Biochemist: The target is Hpa3 from Xanthomonas: MILESHNQTAATTAFFIGLSACLGLPGELAQRLGEGETILGPAGMLCRVHTQGQPGELMAFPEVILPLAARELGGEEVVMLLSLQEQLLTEYGWRLTLSDLGLLCVCPLLLVRTPEEVAAALDRGQVVARVVLDALATQVDKTQEVAS

The starting binder is this nanobody: QVQLQESGGGLVQAGGSLRLSCAASERTSILRAMGWFRQGPGKEREFAAAINLKGGGTYYADSVKGRFTISRDNDKNTVYLQMNSLKPDDTAVYYCAAGFISDIYYAPGPEFFAYWGQGTQVTVSS

Backbone model:
Amino acid sequence: MILESHNQTAATTAFFIGLSACLGLPGELAQRLGEGETILGPAGMLCRVHTQGQPGELMAFPEVILPLAARELGGEEVVMLLSLQEQLLTEYGWRLTLSDLGLLCVCPLLLVRTPEEVAAALDRGQVVARVVLDALATQVDKTQEVAS
Amino acid sequence: QVQLQESGGGLVQAGGSLRLSCAASERTSILRAMGWFRQGPGKEREFAAAINLKGGGTYYADSVKGRFTISRDNDKNTVYLQMNSLKPDDTAVYYCAAGFISDIYYAPGPEFFAYWGQGTQVTVSS
């Protein structure tokens, strides 16, 4: 279960200070990230981080949000993405899902807890997101009209 | 993977015209939009123009409306930006962008585009 939470407790404040240092973010962006807002990652993909738990048991849920809206997908694209889901799980340790923004996103399977782990996950997630976009673009092109 | 290749940049006097081209390396029906962003000296990358690849609707930043026209060729792999009545303030690196989101109702941010070109310099001298 993914809960949307306010990332403004004292425990989450210390976490997001550390995360912003790992990501090299200015204080205003770090504050927005801590409030659950998206930021633009270095590879050009939106990123956000949800947190849950108490001091000493804080868990982080990084998301890399793809510029791909579910409303733009047809049945063939959905079938292809479901097939990719197995590869993402087994080869990358990531899952593809739908964000509450109506855009697809990728999230790690393994729990991450430290700012360093979250920063690394956001970096890896942007690579995973690229793989998804490229696979979709290539697969749809291959299914297009053969008669010419 | 989709790669975008821009051409047509260069130096032009104020009041002149240039036509930029952007070719996508692969055909794909899943691409929904292509467009142009620009980044002037010391400025952030800003939206200039976009075209919906399904319905052909076009969208422009206020700063270029009436002077720039975005269009596409019939094979849908190439888009053009015709830039007329150029001003020194139009000096920028122009980047082609492509994405999967079709319903662009306002000046979209760069986060809505999945693929980007290397950029082409446009310099408008006074």

With each chain numbered sequentially, without antibody numbering, how does it sit?

Structural biologist: Every structure and outcome here is a model's prediction, plausible but untested. In CDR3, F100, I101 and E111 rest against target L46, P67, L68 and L133, while A114 and Y115 hydrogen-bond around target R130 to D134. Binder R32 and S102 hold target E72, and CDR1's I30 lies against target E77, L136 and V140.

Biochemist: Do the binder mutations F100R and Y115T bring stronger predicted binding than the start?

Structural biologist: No, predicted binding weakens, so the start remains the incumbent, our best so far. Binder F100 covers target L68 and L133, and binder Y115 hydrogen-bonds to target L133 and D134. The variant has no reliable pose. Arginine may suit those leucines poorly, but either mutation could be responsible.

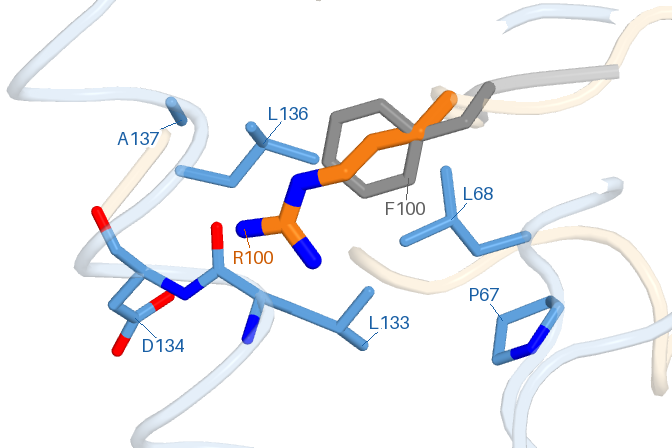
F100R overlaid on the earlier pose near target L68 and L133, with the old side chain gray, the new orange and target residues blue. The close-ups each come from a single predicted structure, whose polar contacts are dashed; a bond that most other predictions lack is treated as absent in the text.

Biochemist: Is the nanobody expected to bind better with E111A and F112M?

Structural biologist: Yes, better, and both carry forward. Binder A111 keeps the contact with target L46. Where F112 only grazes target P67, methionine settles against target L46 and L103. Shedding a charge and adding flexible packing may both suit this greasy patch.

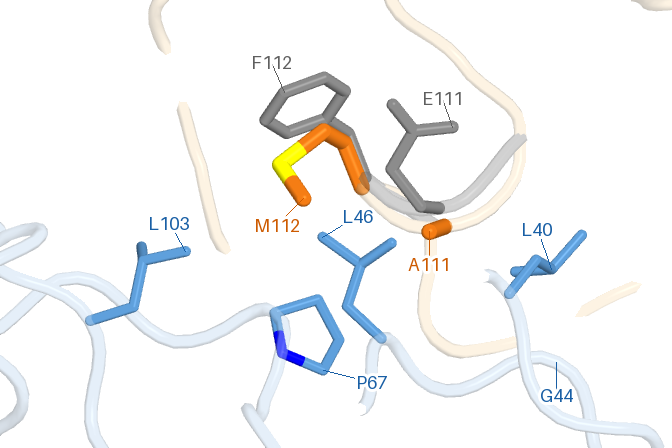
E111A and F112M near target L46, P67 and L103.

Biochemist: Is modelled complex formation favoured or disfavoured by A114F?

Structural biologist: Strongly disfavoured, so alanine stays. Its backbone hydrogen-bonds to target R130, whereas the variant cannot be placed confidently. I infer that so close an approach leaves little room for a ring.

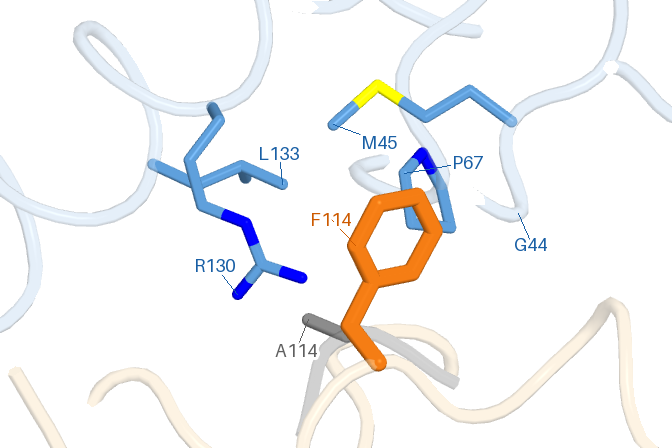
A114F near target P67, R130 and L133.

Biochemist: Does F100L give stronger predicted binding than the incumbent?

Structural biologist: No, about the same, and it is not kept. Leucine retains target L68 but loses L133, and binder Y115 loses its hydrogen bond to target D134. The contacts don't explain why this costs so little.

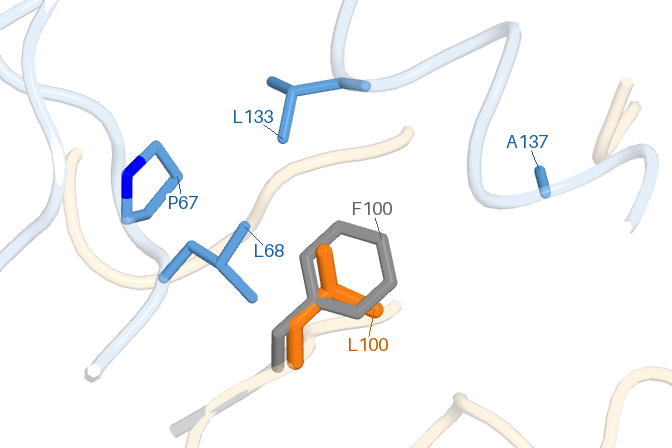
F100L beside target L68 and L133.

Biochemist: Should the nanobody bind better with F100M, according to the model?

Structural biologist: Yes, better, making a new incumbent. Methionine touches target L68 and L133, as phenylalanine does, while binder R32 switches its salt bridge from target E72 to E77. Perhaps an unbranched chain reaches farther than leucine and fits more easily than a ring.

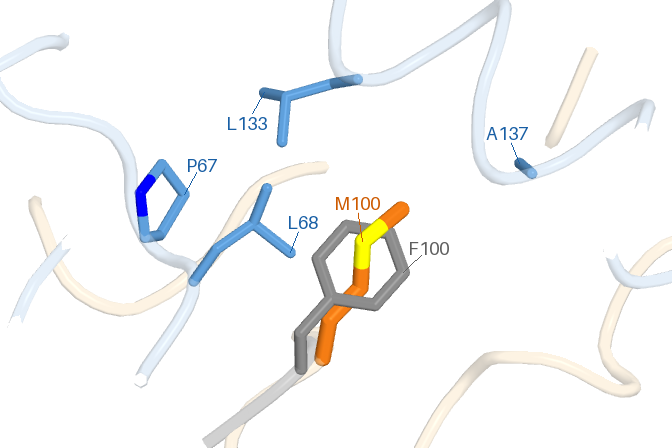
F100M beside target L68 and L133.

Biochemist: Do A111L and Y115M favour or disfavour the predicted complex?

Structural biologist: They strongly disfavour it, and both are dropped. In the incumbent, A111 meets target L46 and Y115 bonds to target D134; the variant has no dependable pose. Leucine may crowd the site, and methionine lacks tyrosine's hydroxyl, but this trial cannot separate them.

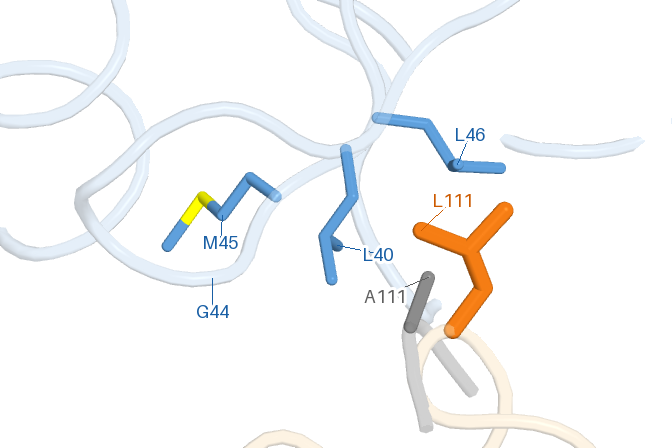
A111L overlaid on the earlier pose near target L40, G44 and L46.

Biochemist: Do S29R and S102N strengthen computed binding?

Structural biologist: No, it weakens greatly, so both serines stay. Binder S29 hydrogen-bonds to target D141 and Q144, and binder S102 grips target E72 through backbone and side chain. The variant's placement is uncertain, though larger residues might disrupt these short-range bonds.

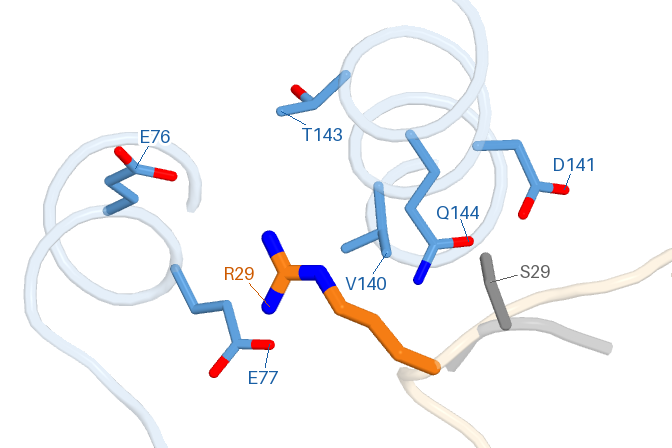
S29R near target V140, D141 and Q144.

Biochemist: Is binding expected to be better with D103G and Y106L?

Structural biologist: No, far worse, and the incumbent stands. Binder D103 bonds through its backbone to target E72, while binder Y106 has no consistent contact. No trustworthy pose emerges afterwards. Glycine might loosen the loop, or the tyrosine might support its shape.

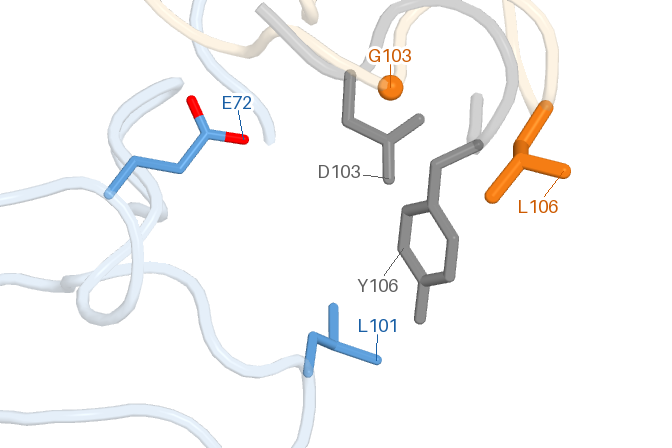
D103G and Y106L with target E72 and L101.

Biochemist: Is predicted complex formation favoured or disfavoured by E26Y and F113Y?

Structural biologist: Strongly favoured, and both join the incumbent. In CDR1, E26 has no lasting contact, whereas tyrosine leans on target D141 and hydrogen-bonds to it. Binder 113 just brushes target P67 either way. Elsewhere, binder R32 and M112 gain packing against target E72 and L46, respectively, and binder S29 loses its bond to target Q144. Replacing an acid with a donor near aspartate seems the likelier cause, though neither mutation is isolated.

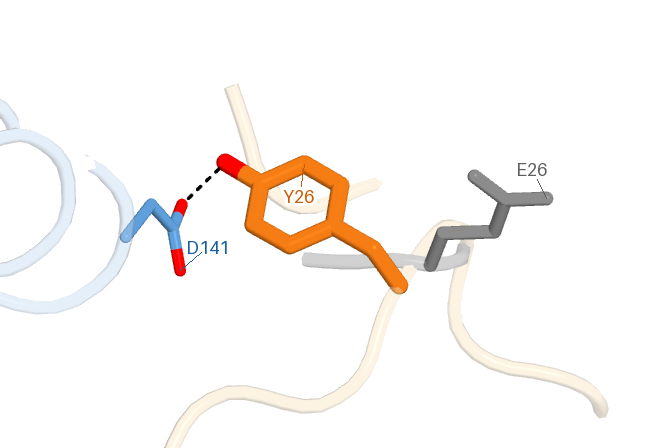
E26Y beside target D141.

Biochemist: Do Y26M and Y106F bring stronger modelled binding?

Structural biologist: No, it weakens, so neither is kept. Methionine scarcely reaches target D141 and loses the hydrogen bond. Binder Y106 now rests on target L103, as does its replacement. That points toward position 26 without clearing Y106F.

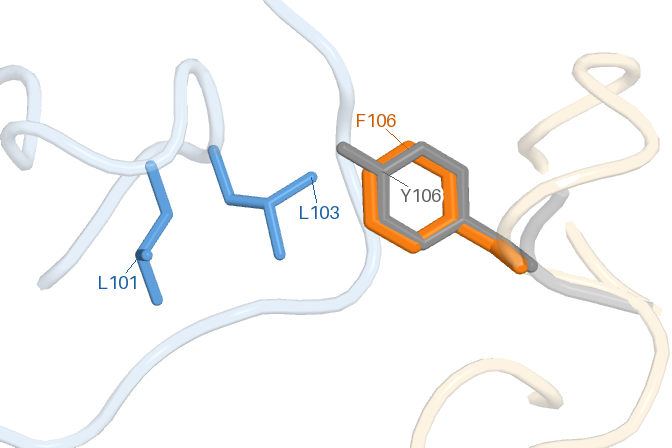
Y106F near target L101 and L103.

Biochemist: Is the nanobody predicted to bind better with S102Y and Y115H?

Structural biologist: No, far worse, and both are discarded. The original residues hydrogen-bond to target E72 and D134, respectively, and the variant's pose is unresolved. Tyrosine may be too bulky at 102, or histidine too short at 115.

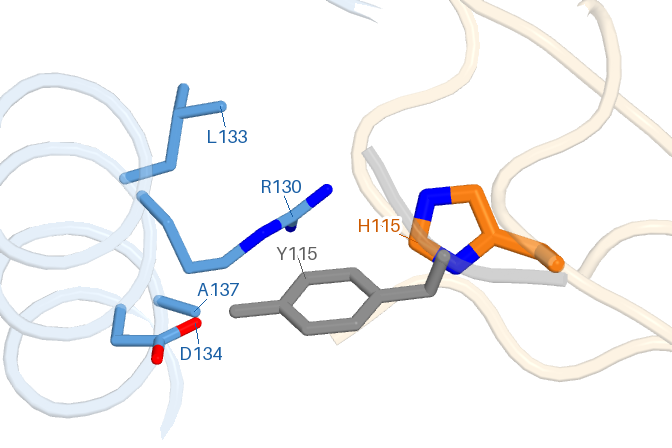
Y115H near target R130, L133 and D134.

Biochemist: Do M100V and M112V favour or disfavour the modelled complex?

Structural biologist: They heavily disfavour it, so the methionines remain. Binder M100 spans target L68 and L133, and binder M112 spans target L46 and L103. Without a credible pose for the variant, I can only suggest that short, branched valine fails to reach at one or both sites.

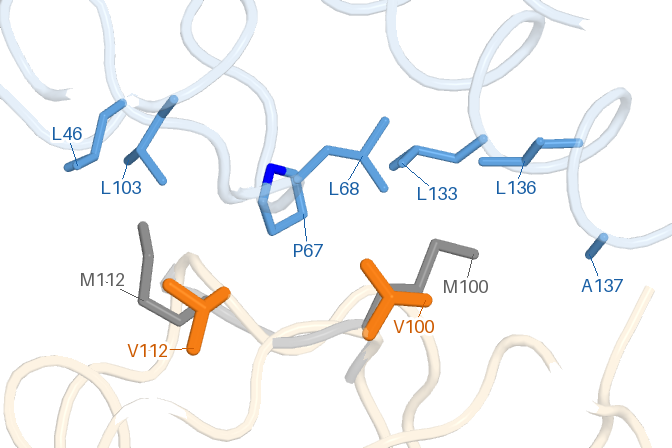
M100V and M112V overlaid on the earlier pose among target L46, L68, L103 and L133.

Biochemist: Do R32K and Y105G give stronger predicted binding than the incumbent?

Structural biologist: No, weaker, and neither carries forward. Lysine keeps arginine's hydrogen bond to the target E72 backbone, but loses the packing there and the salt bridge to target E77. Binder 105 has no stable contact either way, while binder I101 slips off target L68 and A69. Either mutation could account for the decline.

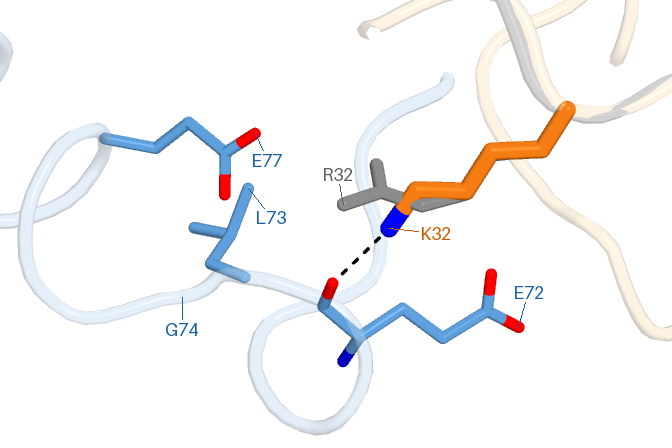
R32K near target E72 and E77.

Biochemist: Does the model have the nanobody binding better with Y26E and M100L?

Structural biologist: No, far worse, leaving the incumbent unchanged. Glutamate gives up target D141, possibly through charge repulsion, and leucine again holds target L68 without L133. Binder I30 and Y115 lose their contacts with target E77 and D134, although binder R32 gains a salt bridge to target E72. Both mutations may contribute.

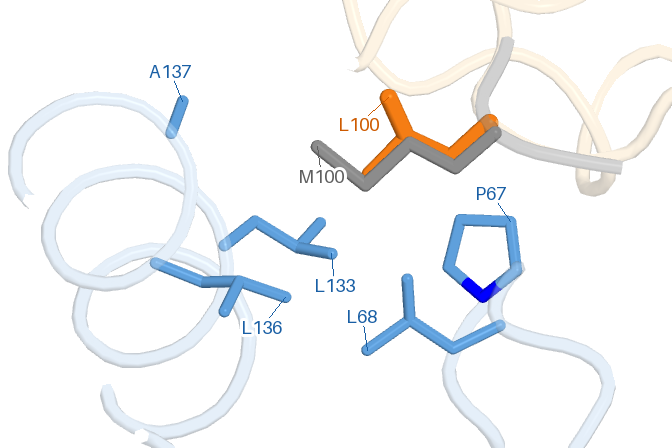
M100L near target L68, L133 and L136.

Biochemist: Is computed complex formation favoured or disfavoured by Y105G alone?

Structural biologist: Disfavoured, so tyrosine stays. Neither residue steadily touches the target, yet binder I101 loses target A69 and binder D103 loses its backbone bond to target E72, while binder R32 gains a salt bridge there. Y105 may therefore brace CDR3. This also means the decline with R32K and Y105G cannot be pinned on lysine.

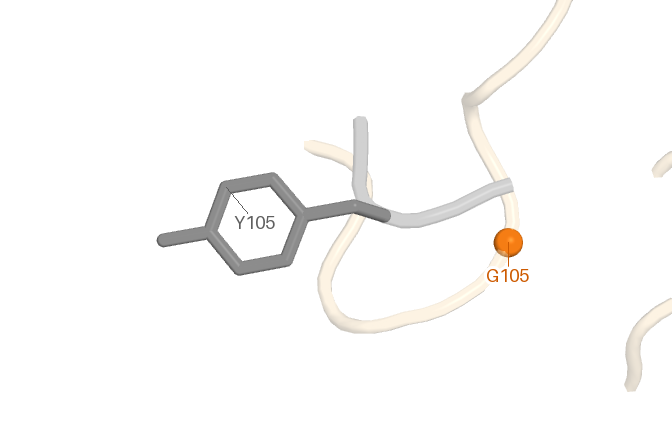
Y105G with the old binder overlaid on the new pose and no target residue near enough to draw.

Biochemist: Which design is best overall?

Structural biologist: The one carrying E26Y, F100M, E111A, F112M and F113Y: QVQLQESGGGLVQAGGSLRLSCAASYRTSILRAMGWFRQGPGKEREFAAAINLKGGGTYYADSVKGRFTISRDNDKNTVYLQMNSLKPDDTAVYYCAAGMISDIYYAPGPAMYAYWGQGTQVTVSS

Its predicted binding is far better than the start's, with moderate confidence in the interface.

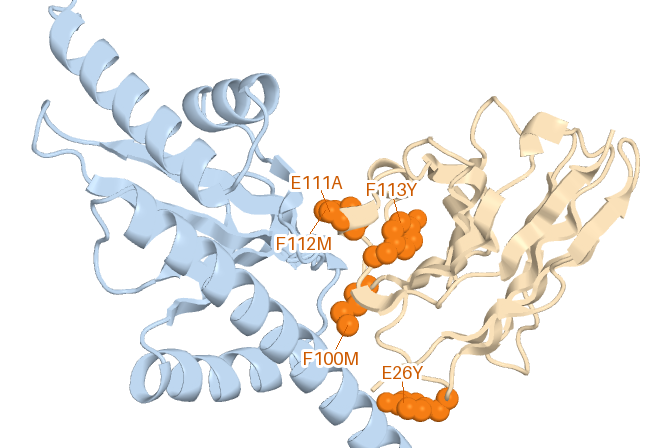
The final complex, with the target pale blue, the binder pale orange and side chains differing from the start as orange spheres.

Biochemist: What does this target want from a binder?

Structural biologist: The predictions favour long, flexible hydrophobic side chains on its leucines: binder M100 against target L68 and L133, and binder M112 against target L46 and L103, with small A111 alongside. Only M100's benefit is isolated.

They also favour donors facing its acids: binder Y26 for target D141, binder Y115 for target D134, compact binder S102 for target E72, and binder R32 for target E72 and E77. Those preferences rest on contacts and paired mutations.

Single mutations argue against a bulky ring at binder 114 and glycine at 105, even though 105 makes no steady contact. Less certainly, the predictions advise against charge at binder 100, valine at 100 or 112, and larger residues at 29, 102 or 111.